# Fitting a minibinder to a haloacid dehalogenase

The surface this binder covers is mostly helical, with loops along its edges. It belongs to a haloacid dehalogenase from Thermofilaceae, and it mixes nonpolar side chains with acidic, basic and polar ones.

Target sequence: MQDLKSLVESVKMFSFDIDGTIIDSYSYMRDVIEILLLYLGVPPGMLQPVSNMAVEAWYEREKNATMDYSRMYDLLIESAEKNGITLIGKREEFNELLLEARVKASQTLPCAVRVLRQLKAIGKIVVTVSGGDGVPGMKRKRIELGGLSKFFDLIAVVPEDYPSRIEALARLASQYGLSYNEVAHIDDRAEYVNSIAEAGFKAVLVKTGMLNTSIPLRDDIIVLDNLCILYETLVGKEQAAKEKP

The binder has 65 residues and meets this surface with two helices and the loop that follows them.

Starting binder sequence: MKKIFLKFFEEVIKKILKHAKSRKEAKEILEEAFKRFDKIFSKYDEKIDLPKVNEKFLNEFLKKV

This is the structural model for those sequences.
């Protein structure tokens, strides 16, 4: 098993997922969903039963990596209808509100910005390869409006820019003249890190997102509780301790 | 109060209030919405210069709607 320090020394390109890796996109989703339900016309007295149903459906889809945000409107309408409420909100304005609410509700995860800056400072190529939201352009807009674009040499959203994460990583490796073992991908999803490692890239799991413990990890996956462990590896424990979390 | 926050907040609340059938219901909708906004922003308030969402702010906002 390769250790983290050895990985950092050998890898020339670091690829990061966004949701659950760089930003906390999940902790506030109940509050986002409830704001959207109020927007759609759910009476205050019915907010809890409708939101409980909607949040459960959303959580299950996110946990299994099957949430499609182009269907969030329908998920909320269906939750309300199952509770006897007919909603009158407008679909087109809904996606705009969903985008704004998710951007405003998201915050960078501990040490994420420090890791990105330090990797660039020591000459590494830093990119993002992440899954789209299902609404065309929404993931890219969230990255841009969230002020994250400046940390990446290249932004790739699948399937919008490339058909898959593996194809994106292979194309980026080729573009920079790198072999697969010189590229590392950091992600919070076990199924993605497994498949990326099987393709020949280095892969790191961070436990800061939607953990699905039913998916066993390959033996060659480095697991971090959070990105602060990577930051400590980059700068040393003494330096990391001086920079309050 | 920051312009960007006020603009986003006011636009979302105006859209929510389109469904209110009475002054009482409008107040209830505002209170429920403000709980969620307050929760979302208060966790990160130390890094963001956002106004505190309290009862006084709610009453002032109701005068504008």

All structures and outcomes here are computed, with each verdict coming from a structure prediction model's interface score rather than an experiment. Each variant makes one mutation in the parent sequence, meaning the best design so far, and is compared with it.

## 1. H19R

H19, in the binder's first helix, hydrogen bonds to the backbone of target Y39 and rests against L40, G41 and I88. With arginine in its place, the variant is superior by the score and becomes the parent sequence.

R19 keeps the backbone hydrogen bond, though not the other contacts, and binder K43 gains a hydrogen bond to target S27. A long, flexible donor may reach the target backbone more comfortably than a histidine ring does.

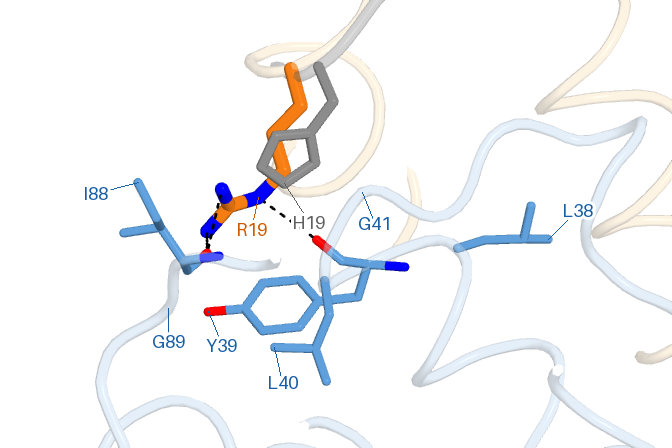
H19R beside target L38, Y39, L40, G41, I88 and G89, with the old side chain in gray, the new one in orange and target residues in blue. Throughout, dashed lines are the polar contacts of just the one model drawn; the text counts only contacts that most of the models share.

## 2. I40M

In the second helix, binder I40 lies against target D31 and A105. Exchanging it for methionine leaves the score about level, so the parent sequence keeps isoleucine.

M40 touches the same residues, while binder F37 loses contact with target I35 and binder K43 loses its bond to S27. The site seems to accept either nonpolar shape, branched or unbranched.

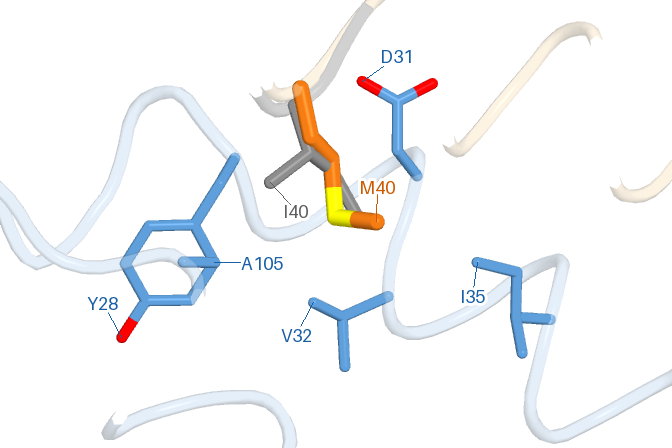
I40M with target Y28, D31, V32, I35 and A105.

## 3. I4D

Binder I4, near the start of the first helix, only grazes target K104. Mutating it to aspartate is expected to help greatly, and I4D joins the parent sequence.

D4 settles against K104, and other contacts appear: binder F5 with target A105, F9 with I35, and I29 with L38. A negative charge plausibly suits the neighboring lysine, although no salt bridge is modelled. Aspartate is also favorable near a helix's N-terminus, which may help seat the helix.

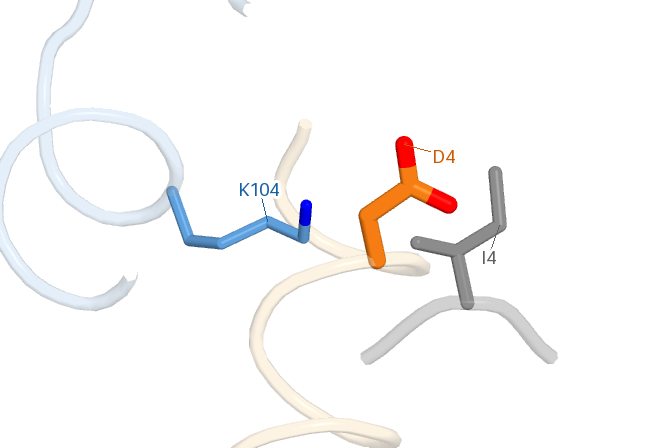
I4D next to target K104.

## 4. F8G

The ring of binder F8 spreads across target L97, E100, A101 and K104. Reducing it to glycine gives a variant that is far inferior by the score, and F8 stays.

G8 is left with faint contact to E100 and K104. The binder shifts, and its D4 and F5 come away from target K104 and A105. The likely cost is the loss of a broad nonpolar surface, perhaps compounded by glycine's tendency to loosen helices.

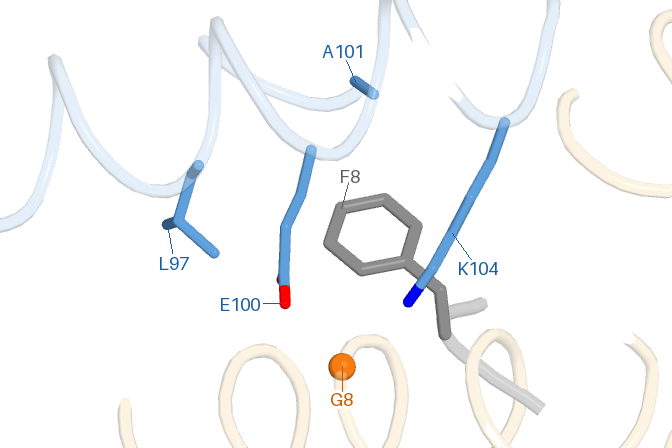
F8G with target L97, E100, A101 and K104.

## 5. V12G

One turn farther along, binder V12 leans on target Y39. Glycine at this position is expected to hurt badly, so the parent sequence is unchanged.

G12 hardly reaches Y39. The binder moves, with its F5 trading target A105 for L97 and E100, and its D4 leaving K104. Valine may act as a small nonpolar spacer that keeps the first helix in position.

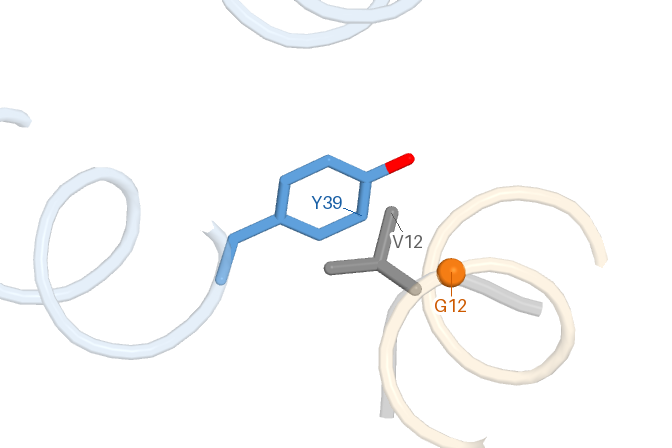
V12G near target Y39, with the old binder overlaid on the new pose.

## 6. R36Q

Binder R36, in the second helix, runs along target D31, E34 and I35 and forms a salt bridge with E34. By the score, the glutamine variant is much inferior, and it is dropped.

Q36 touches target L47 instead, and the binder changes position. Glutamine is polar but shorter and uncharged, which suggests that polarity alone cannot replace arginine's reach and charge beside these acidic residues.

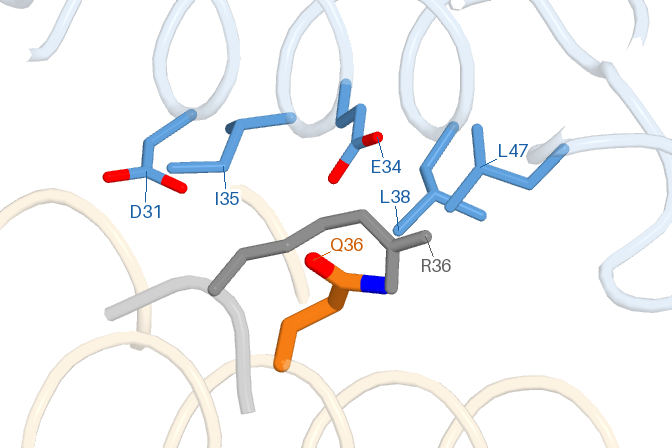
R36Q with target D31, E34, I35, L38 and L47.

## 7. R36V

This variant puts valine in place of the same binder arginine, the partner of target E34 and neighbor of D31 and I35. The mutation is expected to hurt severely and is not carried forward.

V36 only skims those residues, and binder K39 no longer rests on target D31. Losing the salt bridge and the long side chain probably explains much of this, and valine is also a weaker helix former.

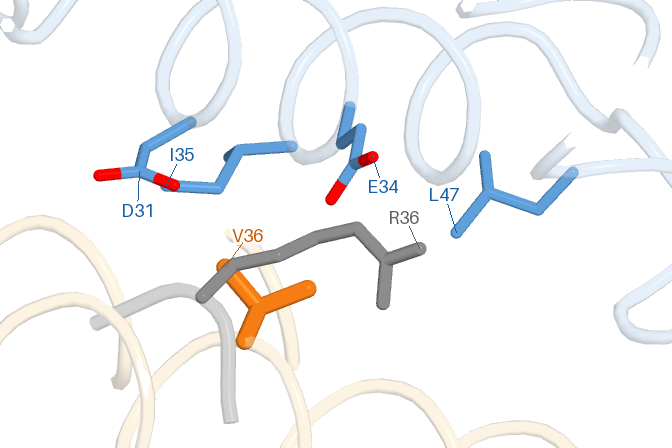
R36V with target D31, E34, I35 and L47.

## 8. K47D

Binder K47 sits in the loop after the second helix and has no lasting contact with the target. Reversing its charge with aspartate is inferior by the score, so lysine remains.

D47 finds no steady partner either, and elsewhere binder I29 loses contact with target L38. The contacts do not explain this result.

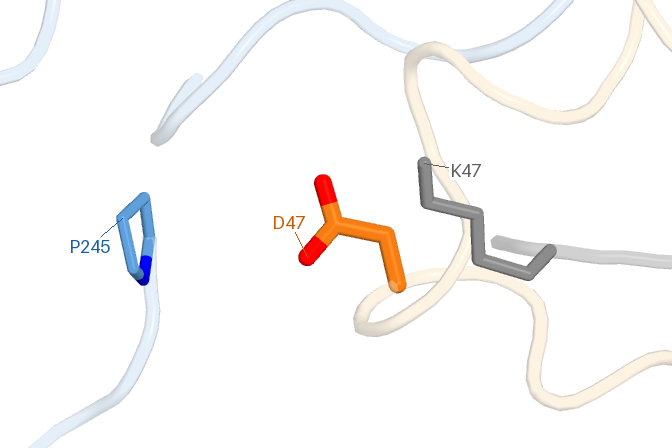
K47D and target P245, with the old binder overlaid on the new pose.

## 9. F8N

Asparagine now replaces binder F8, whose ring covers target L97, E100, A101 and K104. The variant is inferior by a wide margin in the score, and the parent sequence retains phenylalanine.

N8 hydrogen bonds to E100, and binder K15 gains a salt bridge with target E93, but binder D4 and F5 lose their contacts with K104 and A105. Together with F8G, this suggests that position 8 needs nonpolar bulk, for which new polar bonds are a poor substitute.

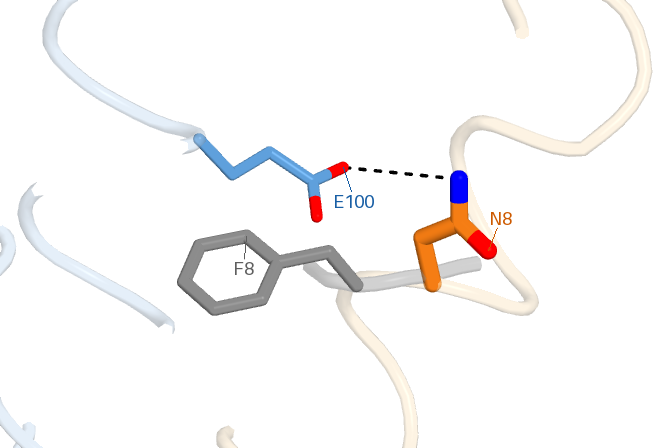
F8N beside target E100, with the old binder overlaid on the new pose.

## 10. F37M

Binder F37, in the second helix, makes only glancing contact with target I35. Methionine here is expected to help, and F37M enters the parent sequence.

M37 touches I35 just as lightly, so the contacts offer no explanation. One possibility is that a flexible side chain fits better between the binder's own helices.

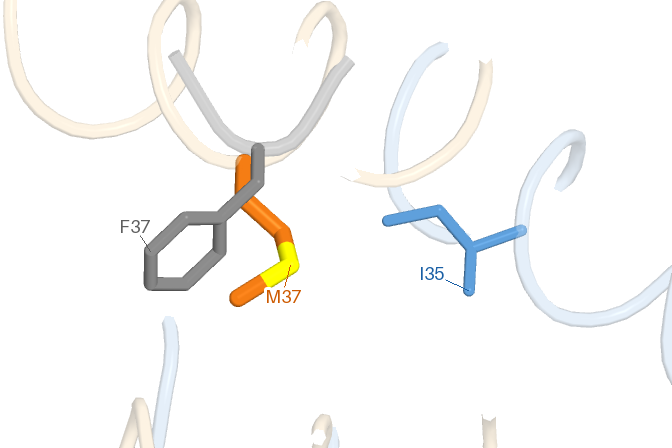
F37M next to target I35.

## 11. R36L

In the updated parent sequence, binder R36 still lies along target D31, E34 and I35, with its salt bridge to E34. Substituting leucine is expected to hurt a great deal, so arginine stays.

L36 keeps contact with E34 and I35, but the salt bridge is gone and the binder shifts, bringing its E11 near the like charge of target E100. Leucine favors helices and still reaches the target, so the missing positive charge is the likeliest common problem for glutamine, valine and leucine.

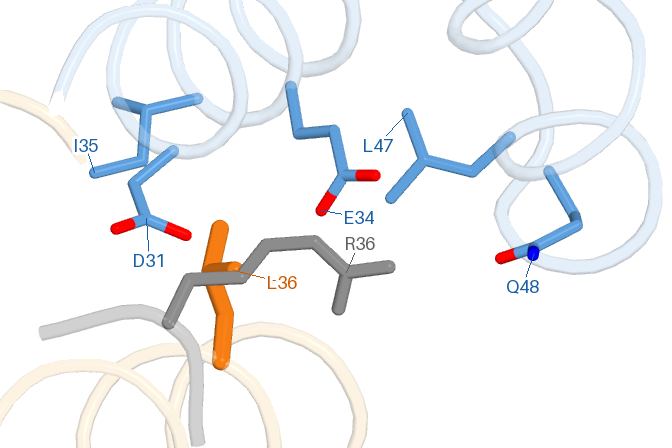
R36L with target D31, E34, I35, L47 and Q48.

## 12. Y44H

From the binder's loop, Y44 hydrogen bonds to target D24 and sits against both D24 and Q107. The histidine variant comes out inferior by the score and is set aside.

H44 touches only Q107, and the backbone hydrogen bond between binder I40 and target Q107 disappears. Histidine can form hydrogen bonds, but it is probably too short to reach D24 as tyrosine does.

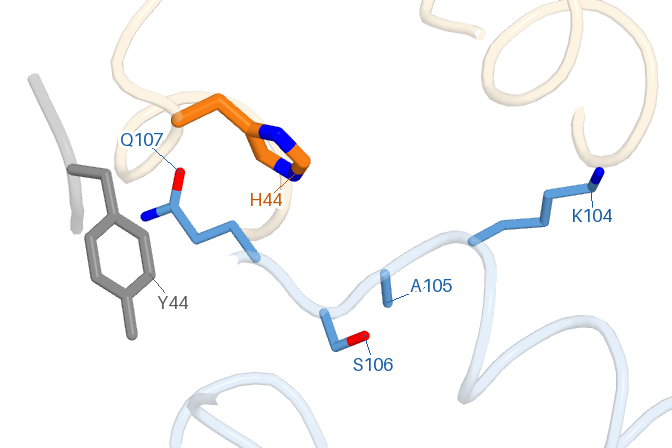
Y44H with target K104, A105, S106 and Q107, with the old binder overlaid on the new pose.

## 13. K39N

Binder K39, in the second helix, contacts target D31 and forms a salt bridge with it. Asparagine is expected to make little difference, and the parent sequence keeps lysine.

N39 stays against D31 and hydrogen bonds to it. A neutral donor appears to be enough here, in contrast to position 36.

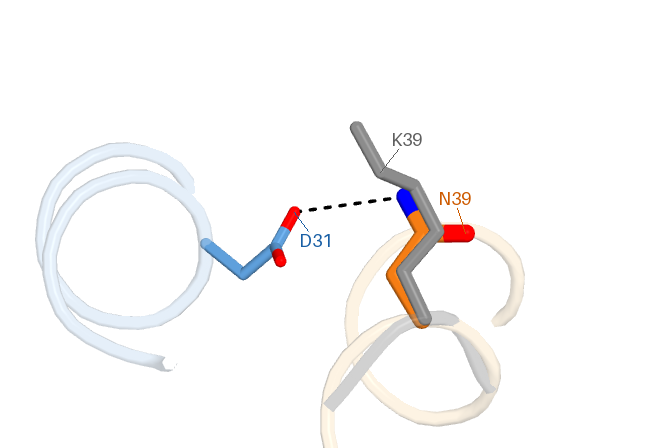
K39N next to target D31.

## 14. Y44I

Isoleucine takes the place of binder Y44, removing the ring that touches target Q107 and the hydroxyl group available to bond with D24. This mutation is expected to hurt and is not kept.

I44 retains Q107 but loses D24. Target Q107 also loses its backbone hydrogen bond with binder I40 and its contact with binder F41. As with histidine, the likely shortcoming is an inability to span D24 and Q107.

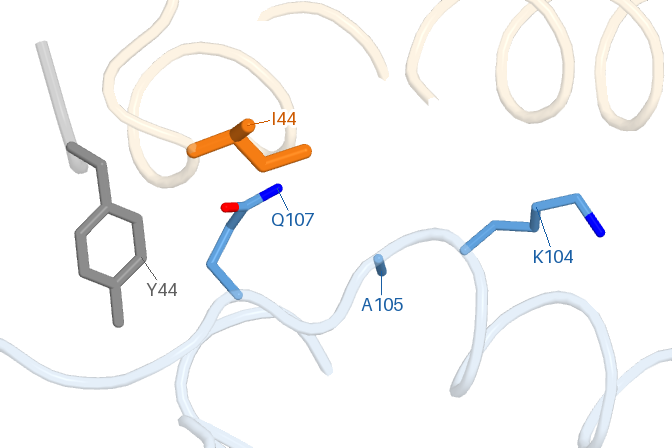
Y44I with target K104, A105 and Q107, with the old binder overlaid on the new pose.

## 15. E46Q

Binder E46, also in the loop, just brushes target Q107. The glutamine variant is roughly tied with the parent sequence by the score, so glutamate remains.

Q46 hydrogen bonds to Q107, and binder R36 picks up contact with target L47. A hydrogen bond at the edge of an interface may gain little because it replaces bonds to water.

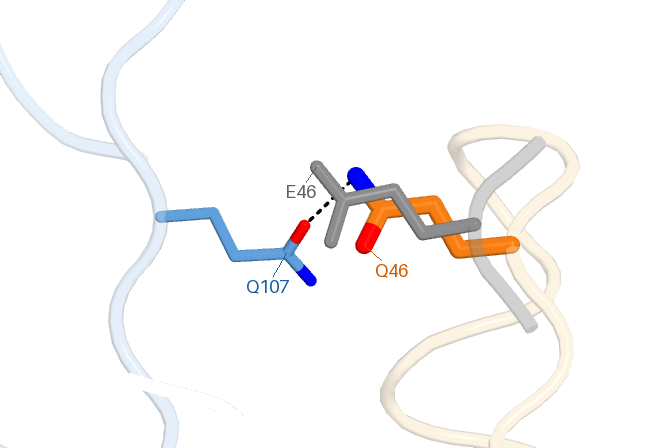
E46Q next to target Q107.

## What the target wants from a binder

The best design overall carries I4D, H19R and F37M. It is far superior to the start by the score, and its interface is predicted with confidence.

Final binder sequence: MKKDFLKFFEEVIKKILKRAKSRKEAKEILEEAFKRMDKIFSKYDEKIDLPKVNEKFLNEFLKKV

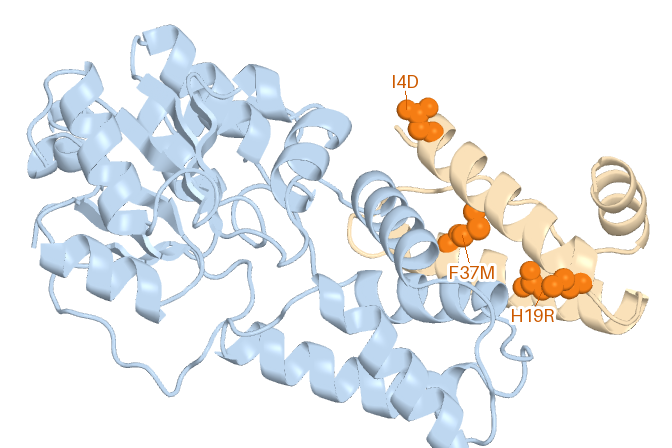
The final complex, with the target in pale blue, the binder in pale orange and the side chains changed by I4D, H19R and F37M as orange spheres.

On the binder's first helix, the predictions favor a large nonpolar ring at position 8, covering target L97, E100, A101 and K104, and a compact nonpolar side chain at 12 against target Y39. Flanking these, they prefer aspartate at 4 beside target K104 and arginine at 19, bonded to the backbone of Y39.

On the second helix and loop, they favor a long, positive side chain at 36 to pair with target E34, and tyrosine at 44 to reach both D24 and Q107 on the target. Methionine at 37 is preferred to phenylalanine, for unclear reasons. There is more freedom at binder positions 39 (lysine or asparagine), 40 (isoleucine or methionine) and 46 (glutamate or glutamine).

The predictions argue most strongly against a small side chain at 8, glycine at 12 and an uncharged residue at 36. They also disfavor shorter replacements for tyrosine at 44 and aspartate at 47.